# A minibinder against a Microbacterium DUF3263 protein

The surface we are covering belongs to a DUF3263 domain-containing protein from Microbacterium. It runs across several helices and their adjoining loops, with a tyrosine and small nonpolar side chains set among arginines, glutamates and histidines. Our 92-residue minibinder lies against it mainly through helices 1 and 4, with some help from helix 5.

The target sequence, possibly one domain of the protein: MAELKAPALLDFEARWGHHTGAKELAIMDDLDMRPARYYQLLTRAARSLDGIAHDPMTCRRVRDETATAA

The starting binder: SLEMIEKFIDDLKDENPDISDETASALKSAIKAVHSASSSSSSKVRKAAFKKLKNALKLLEGNPDAAATIVLYVLKAFGRNAEEIMEVLRSN

Predicted structure:
């Protein structure tokens, strides 16, 4: 999939959480993307209107975790 | 693993062309330091590594999306240390 949508990214994050070897393989095998791309898209999904409407709790957790980068 | 850290940064650089080779090298070095220090019993050792990460992240001040991506990856990969890492990243 060239462009995975925010709901799917957030569902994946809610299911997996911590970055284990198993999560890394699932990102590549199930989502067909590299981990760097996954986290970049996830960061954007957590700030998107579609993402927040779909899973506001996961979005808030990701935003809180990335707030220190600003 | 260390190999995965290098691949993560190389892939991020592919997604973010404004990241220089020098910046990528500093980020790799810093995250590897976090990896080595993450299991240390010494607060001084852990905090030194986390400060190295903070300093490397300053090299991305012109690309906050890339900086946020790296922070998210590190916190998810080093969850046992996540609170302490966030404390150091938030400090002045």
């Amino acid at each position: 999939m060239a462009e995975l949508k925010a709901p799917a990214l957030l569902d994946f994050e809610a299911r997996w959480g911590h970055h284990t070897g198993a999560k890394e393989l699932a990102i590549m095998d199930d989502l067909d993307m590299r981990p760097a791309r996954y986290y970049q898209l996830l960061t954007r999904a957590a700030r998107s209107l579609d993402g927040i409407a779909h899973d506001p709790m996961t979005c808030r957790r990701v935003r809180d975790e990335t707030a220190t980068a600003a | 693993s260390l190999e995965m850290i290098e691949k993560f940064i190389d892939d991020l650089k592919d997604e973010n062309p404004d990241i220089s080779d020098e910046t990528a090298s500093a980020l790799k070095s810093a995250i590897k330091a976090v990896h080595s220090a993450s299991s240390s019993s010494s607060s001084k050792v852990r905090k030194a590594a986390f400060k190295k990460l903070k300093n490397a992240l300053k090299l991305l001040e012109g690309n906050p999306d890339a900086a946020a991506t790296i922070v998210l990856y590190v916190l998810k990969a080093f969850g046992r240390n996540a609170e302490e890492i966030m404390e150091v990243l938030r400090s002045n």

Every structure and effect you will see comes from computer prediction, and none has been measured. Each variant makes one or two swaps in the binder and is compared with the working design, the best one so far.

## The central helix and the arginine patch

We begin in helix 4 with Leu72 to Gln, and predicted affinity falls sharply. The leucine sits among the target's Tyr39, Leu42, Val62, Glu65 and Thr66. With glutamine, no reliable bound arrangement emerges, probably because a polar amide is costly to bury in this largely nonpolar pocket.

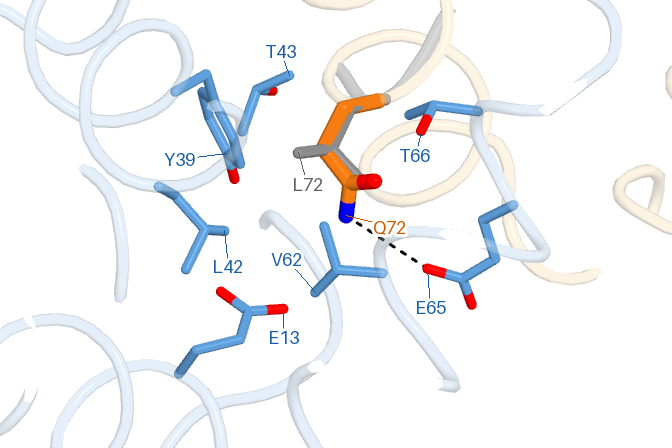
Leu72 to Gln near target Tyr39, Leu42 and Val62, with the old side chain gray, the new one orange and target residues blue. Throughout, dashed lines are the polar contacts of just the one model drawn; a bond that most other predictions lack is treated as absent in the text.

Over in helix 1, Glu15 to His is expected to reduce affinity. Glutamate forms salt bridges with target Arg34 and Arg37, while histidine only grazes Arg37 and Gln40. Binder Asn16 also loses its hydrogen bond to Gln40. We seem to give up charge pairing for little in return.

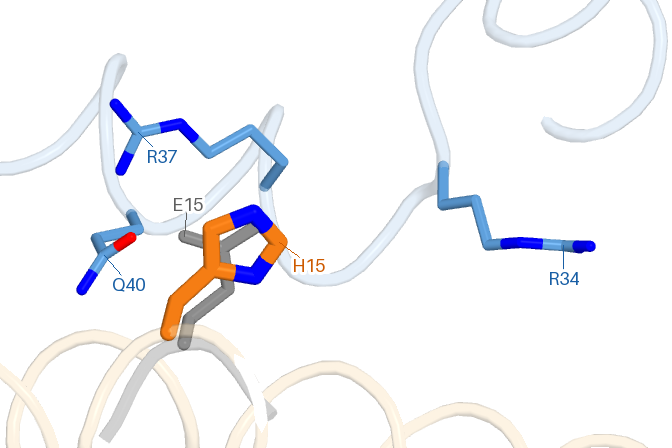
Glu15 to His beside target Arg34, Arg37 and Gln40.

Now take Glu15 to Phe together with Ala77 to Leu. The modelled interface improves greatly, and this becomes the working design. The salt bridges go again, but phenylalanine rests against target Arg34, Ala36 and Arg37, and arginine's long side chain can make a good bed for a ring. In helix 4, leucine fills in against target His19, which alanine hardly reached. Either swap, or both, could account for the gain.

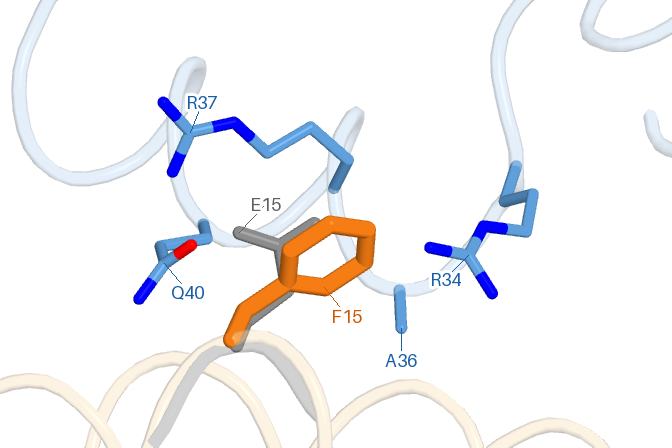
Glu15 to Phe among target Arg34, Ala36, Arg37 and Gln40.

## Helix 1 and the rim

With Leu12 to Met and Leu89 to Trp, predicted affinity falls. Methionine gains contact with target Ala36, but in helix 5 the tryptophan keeps little of leucine's contact with target Thr68. Binder Arg90 also lets go of Thr68 and the backbone of target Asp64. Although binder Met86 moves onto Thr68, the bulky ring may unsettle this edge.

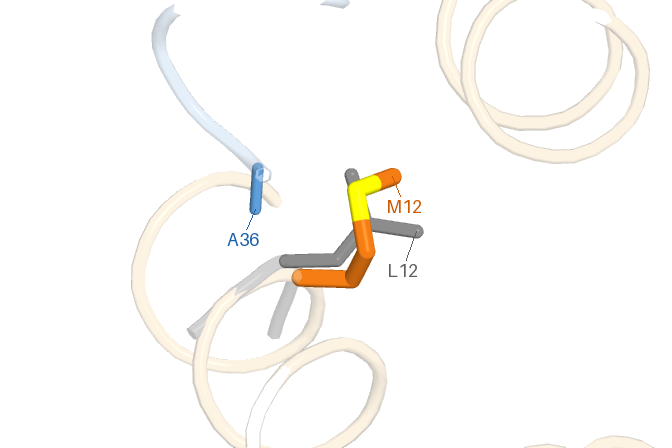
Leu12 to Met next to target Ala36.

Pairing Asp11 to Trp with Asp65 to Tyr makes the modelled interface deteriorate severely. These aspartates, in helices 1 and 4, form salt bridges with target Arg34 and Arg44 respectively. With both replaced by large rings, the prediction finds no convincing placement for the binder. Lost charge and added bulk are both plausible causes.

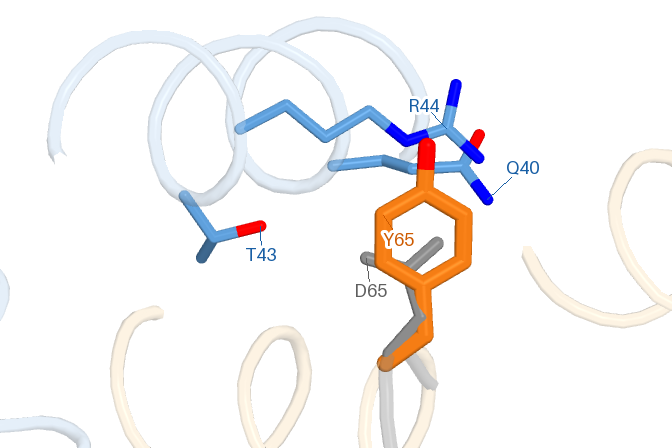
Asp65 to Tyr near target Gln40, Thr43 and Arg44, with the variant laid onto the earlier design's pose.

Lys7 to Arg leaves predicted affinity about where it was. The lysine in helix 1 sits near the like charge of target Arg34, and arginine finds no lasting partner. We keep lysine.

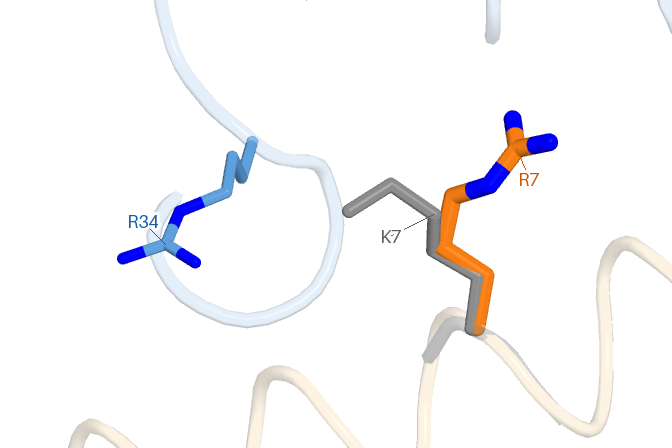
Lys7 to Arg near target Arg34.

Combining Phe8 to Leu with Asp65 to Gln is expected to reduce affinity greatly. Phenylalanine in helix 1 spans target Pro35, Ala36 and Tyr39, while leucine reaches only Ala36. Glutamine trades the salt bridge with target Arg44 for hydrogen bonds to Thr43 and the Gln40 backbone. Each swap gives something up, and we cannot separate their costs.

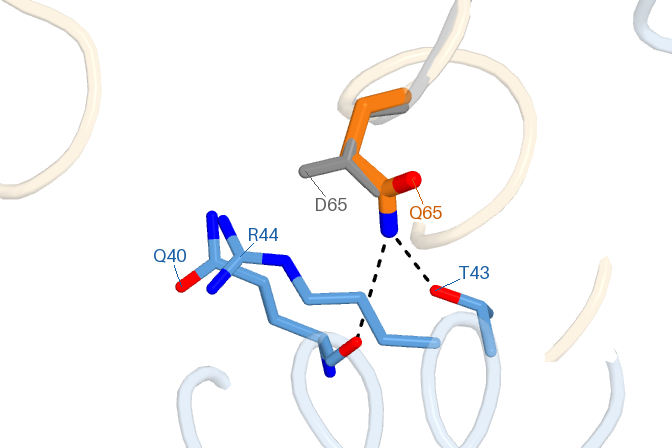
Asp65 to Gln beside target Gln40, Thr43 and Arg44.

## Along helix 4

When we change Lys76 to Gln, predicted affinity falls steeply. Lysine forms salt bridges with target Glu13 and Glu65. Glutamine hydrogen-bonds to target Glu13 and Lys23 and keeps the backbone bond to His19, but both salt bridges vanish, and binder Leu77 slips off His19. Neutral hydrogen bonds appear to be a poor substitute for charge here.

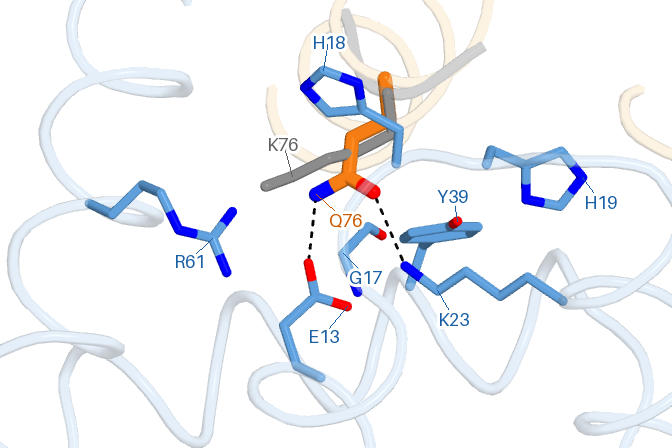
Lys76 to Gln near target Glu13, His19, Lys23 and Tyr39.

The modelled interface deteriorates with Ala68 to Gly plus Met86 to Gln. Alanine's methyl group nestles against target Thr43 and Thr66, which glycine scarcely meets, and binder Leu72 loses Thr43 too. Position 86, in helix 5, makes only faint contact either way. Glycine, which also tends to destabilize helices, is the likelier cause, though it is not tested alone.

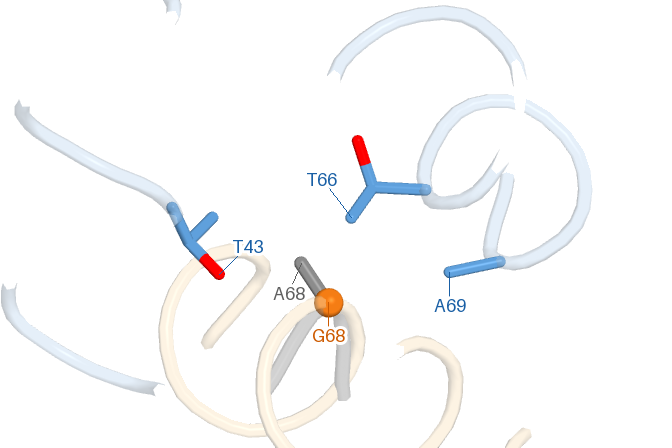
Ala68 to Gly facing target Thr43, Thr66 and Ala69.

Next comes Leu75 to Lys, and predicted affinity falls a long way. Both side chains lie against target Glu65, but lysine forms no salt bridge with it. Meanwhile, binder Ala68, Leu72 and Leu89 each lose a contact, and Val71 gains one. The leucine may help seat the surrounding helices, so a nearby acid is not reason enough to add a positive charge.

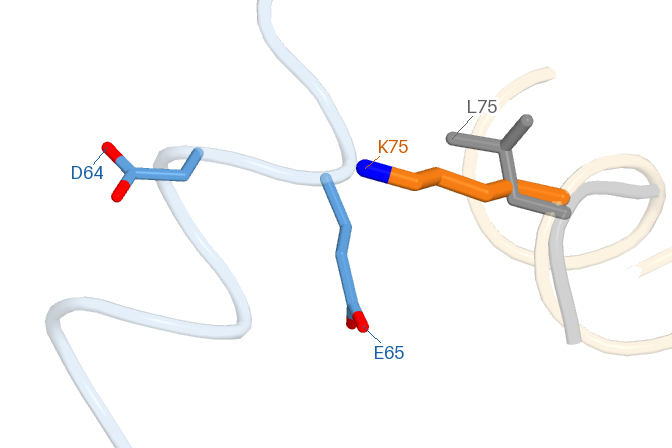
Leu75 to Lys beside target Asp64 and Glu65.

Lys76 to Arg is expected to enhance affinity, and we carry it into the working design. Arginine keeps both salt bridges, the backbone bond to target His19 and the contact with Tyr39, while adding packing against His18 and His19. Binder Met4 also reaches His19. The broad, flat guanidinium group plausibly fills the site better, despite the positive target residues Lys23 and Arg61 nearby.

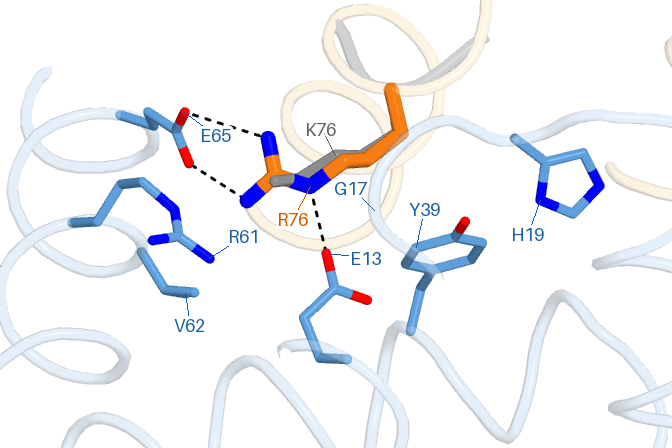
Lys76 to Arg among target Glu13, His19, Tyr39 and Glu65.

## The histidine loop and the surface around Tyr39

Met4 to Leu with Lys7 to Asn makes no appreciable difference to the modelled interface. At the start of helix 1, leucine keeps methionine's contact with target Glu24 but loses His19. Asparagine removes the positive charge near target Arg34 and finds no regular partner. The working design stays as it is.

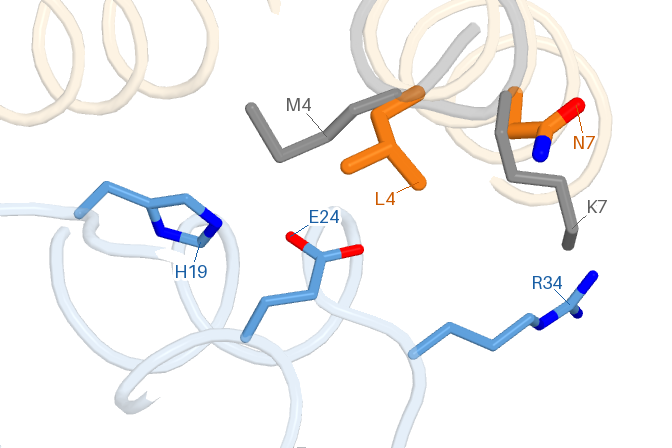
Met4 to Leu and Lys7 to Asn, with target His19, Glu24 and Arg34.

For Tyr73 to Val with Arg76 to Asn, predicted affinity falls heavily. Tyrosine in helix 4 touches target His19 and Tyr39, and valine retains only Tyr39. The short asparagine still meets His19 but makes neither salt bridge, and binder Phe8 loses target Pro35 and Tyr39. This fits a need for charge at position 76, though the lost ring may contribute.

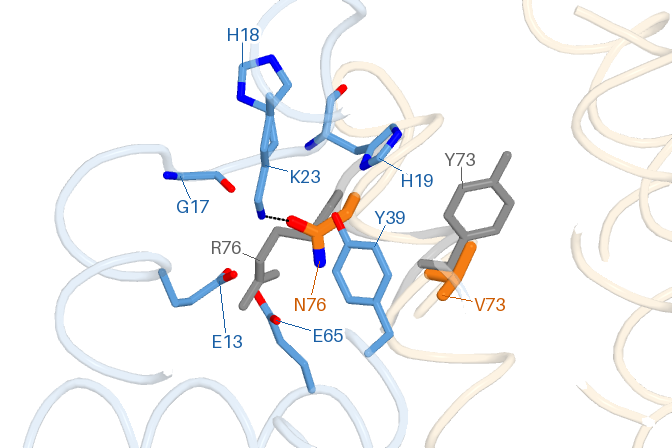
Arg76 to Asn and Tyr73 to Val near target Glu13, His19, Tyr39 and Glu65.

Predicted affinity holds roughly steady with Ala68 to Arg and Leu77 to Thr, so neither is kept. Arginine retains alanine's contacts and extends to target Ala69 and Arg47, the latter a like charge. Threonine gives up most of leucine's contact with target His19. Both positions may be tolerant, or a gain may cancel a loss.

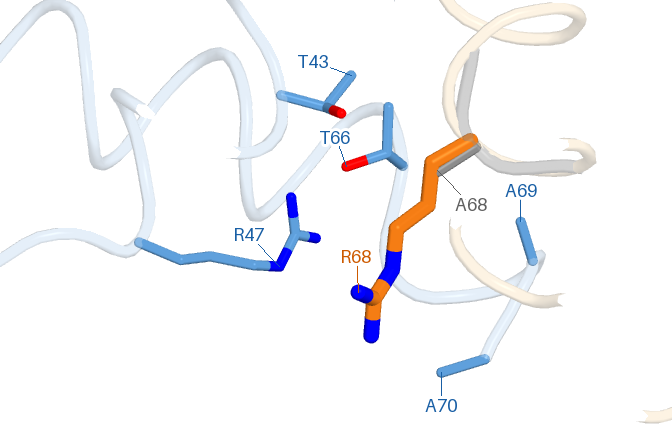
Ala68 to Arg beside target Thr43, Arg47, Thr66 and Ala69.

Now try Phe15 to Trp with Leu72 to His: the modelled interface deteriorates badly. Tryptophan keeps target Ala36 and Arg37 but loses Arg34, and binder Asp14 loses its salt bridge to that arginine. Histidine occupies much of leucine's pocket and hydrogen-bonds to target Glu65. As with glutamine, polarity may be unwelcome there, but the tryptophan could share the blame.

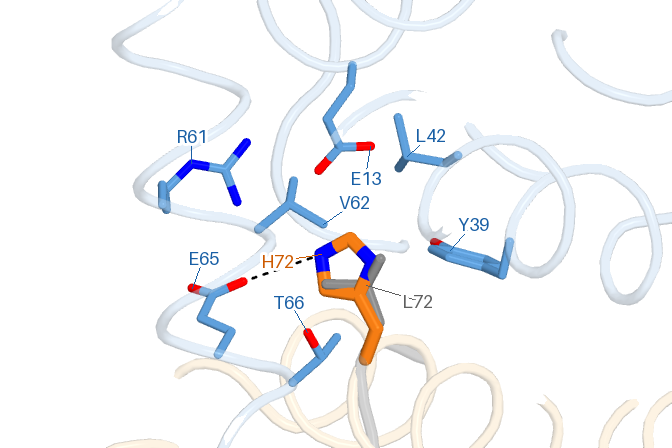
Leu72 to His among target Tyr39, Leu42, Val62, Glu65 and Thr66.

Arg76 to Tyr, alongside Gly79 to Leu, is expected to reduce affinity substantially. Tyrosine lies against target His19 and Tyr39 but forfeits the salt bridges and the backbone bond. Leucine, in helix 5, makes fuller contact with target His18 than glycine does. Whatever that adds, it apparently cannot cover the losses at position 76.

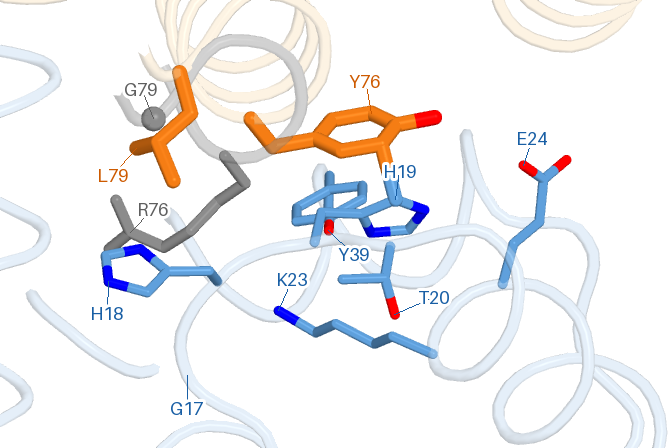
Arg76 to Tyr and Gly79 to Leu near target His18, His19 and Tyr39.

Phe8 to Tyr adds just a hydroxyl, and predicted affinity falls. The ring still covers target Pro35, Ala36 and Tyr39, so its own contacts do not explain the result. Binder Ala68 loses target Thr43 and Leu72 loses Val62, which might reflect a small shift across the interface.

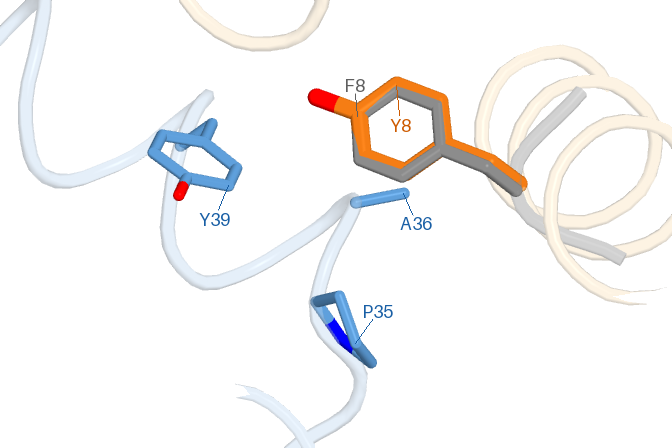
Phe8 to Tyr against target Pro35, Ala36 and Tyr39.

With Arg76 to Leu alone, the modelled interface deteriorates sharply. Leucine touches target His18 and Tyr39 and preserves the backbone bond to His19, but cannot pair with Glu13 or Glu65. Every uncharged residue tried here comes with a large predicted loss, which points to the salt bridges as the key feature.

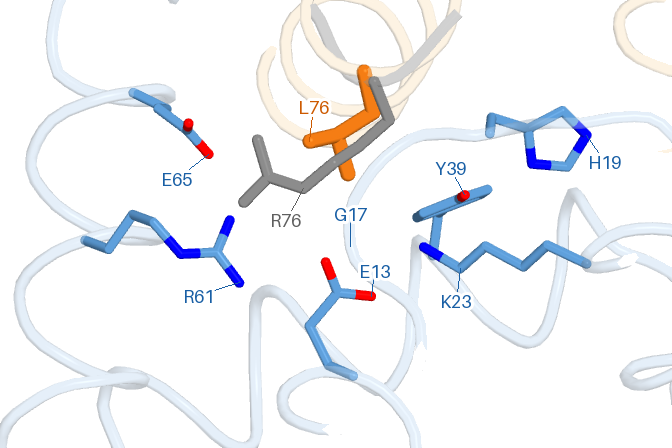
Arg76 to Leu near target Glu13, His19, Tyr39 and Glu65.

Gly79 to Asn leaves predicted affinity essentially unchanged. Asparagine rests against target His18 and hydrogen-bonds to it, where glycine hardly makes contact. An extra bond at the rim need not pay off, perhaps because water serves as well, and we keep glycine.

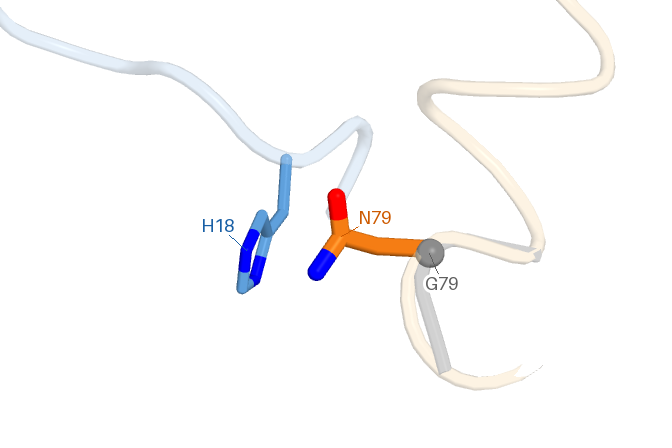
Gly79 to Asn beside target His18.

## The interface as a whole

The best design carries Glu15 to Phe, Ala77 to Leu and Lys76 to Arg. Its interface is confidently modelled, and its predicted affinity is far above that of the start.

Its sequence: SLEMIEKFIDDLKDFNPDISDETASALKSAIKAVHSASSSSSSKVRKAAFKKLKNALKLLEGNPDAAATIVLYVLRLFGRNAEEIMEVLRSN

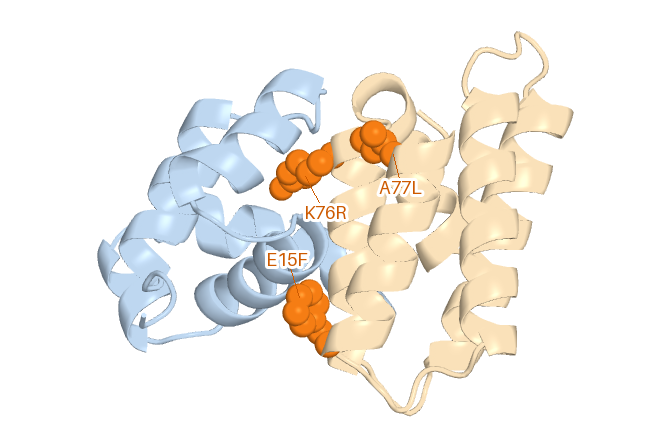
The whole final complex, with the target pale blue, the binder pale orange and the side chains that differ from the start as orange spheres.

So what does this target want? The predictions favor a long, positive side chain at binder position 76, arginine ahead of lysine, bridging target Glu13 and Glu65. They favor leucine at 72, in the pocket by target Tyr39, Leu42 and Val62, leucine at 75, and phenylalanine at 8 over target Pro35, Ala36 and Tyr39.

On evidence from paired swaps only, they also favor Phe15 against the target's arginines, Leu77 and Tyr73 against its His19, and aspartates at 11 and 65 facing its Arg34 and Arg44. Binder positions 4, 7 and 79 look more forgiving.

The predictions argue against a neutral residue at 76, a polar one at 72, lysine at 75 and tyrosine at 8, and less firmly against glycine at 68 and tryptophan at 89. Above all, they favor keeping the nonpolar center and its neighboring salt bridges intact over collecting new hydrogen bonds.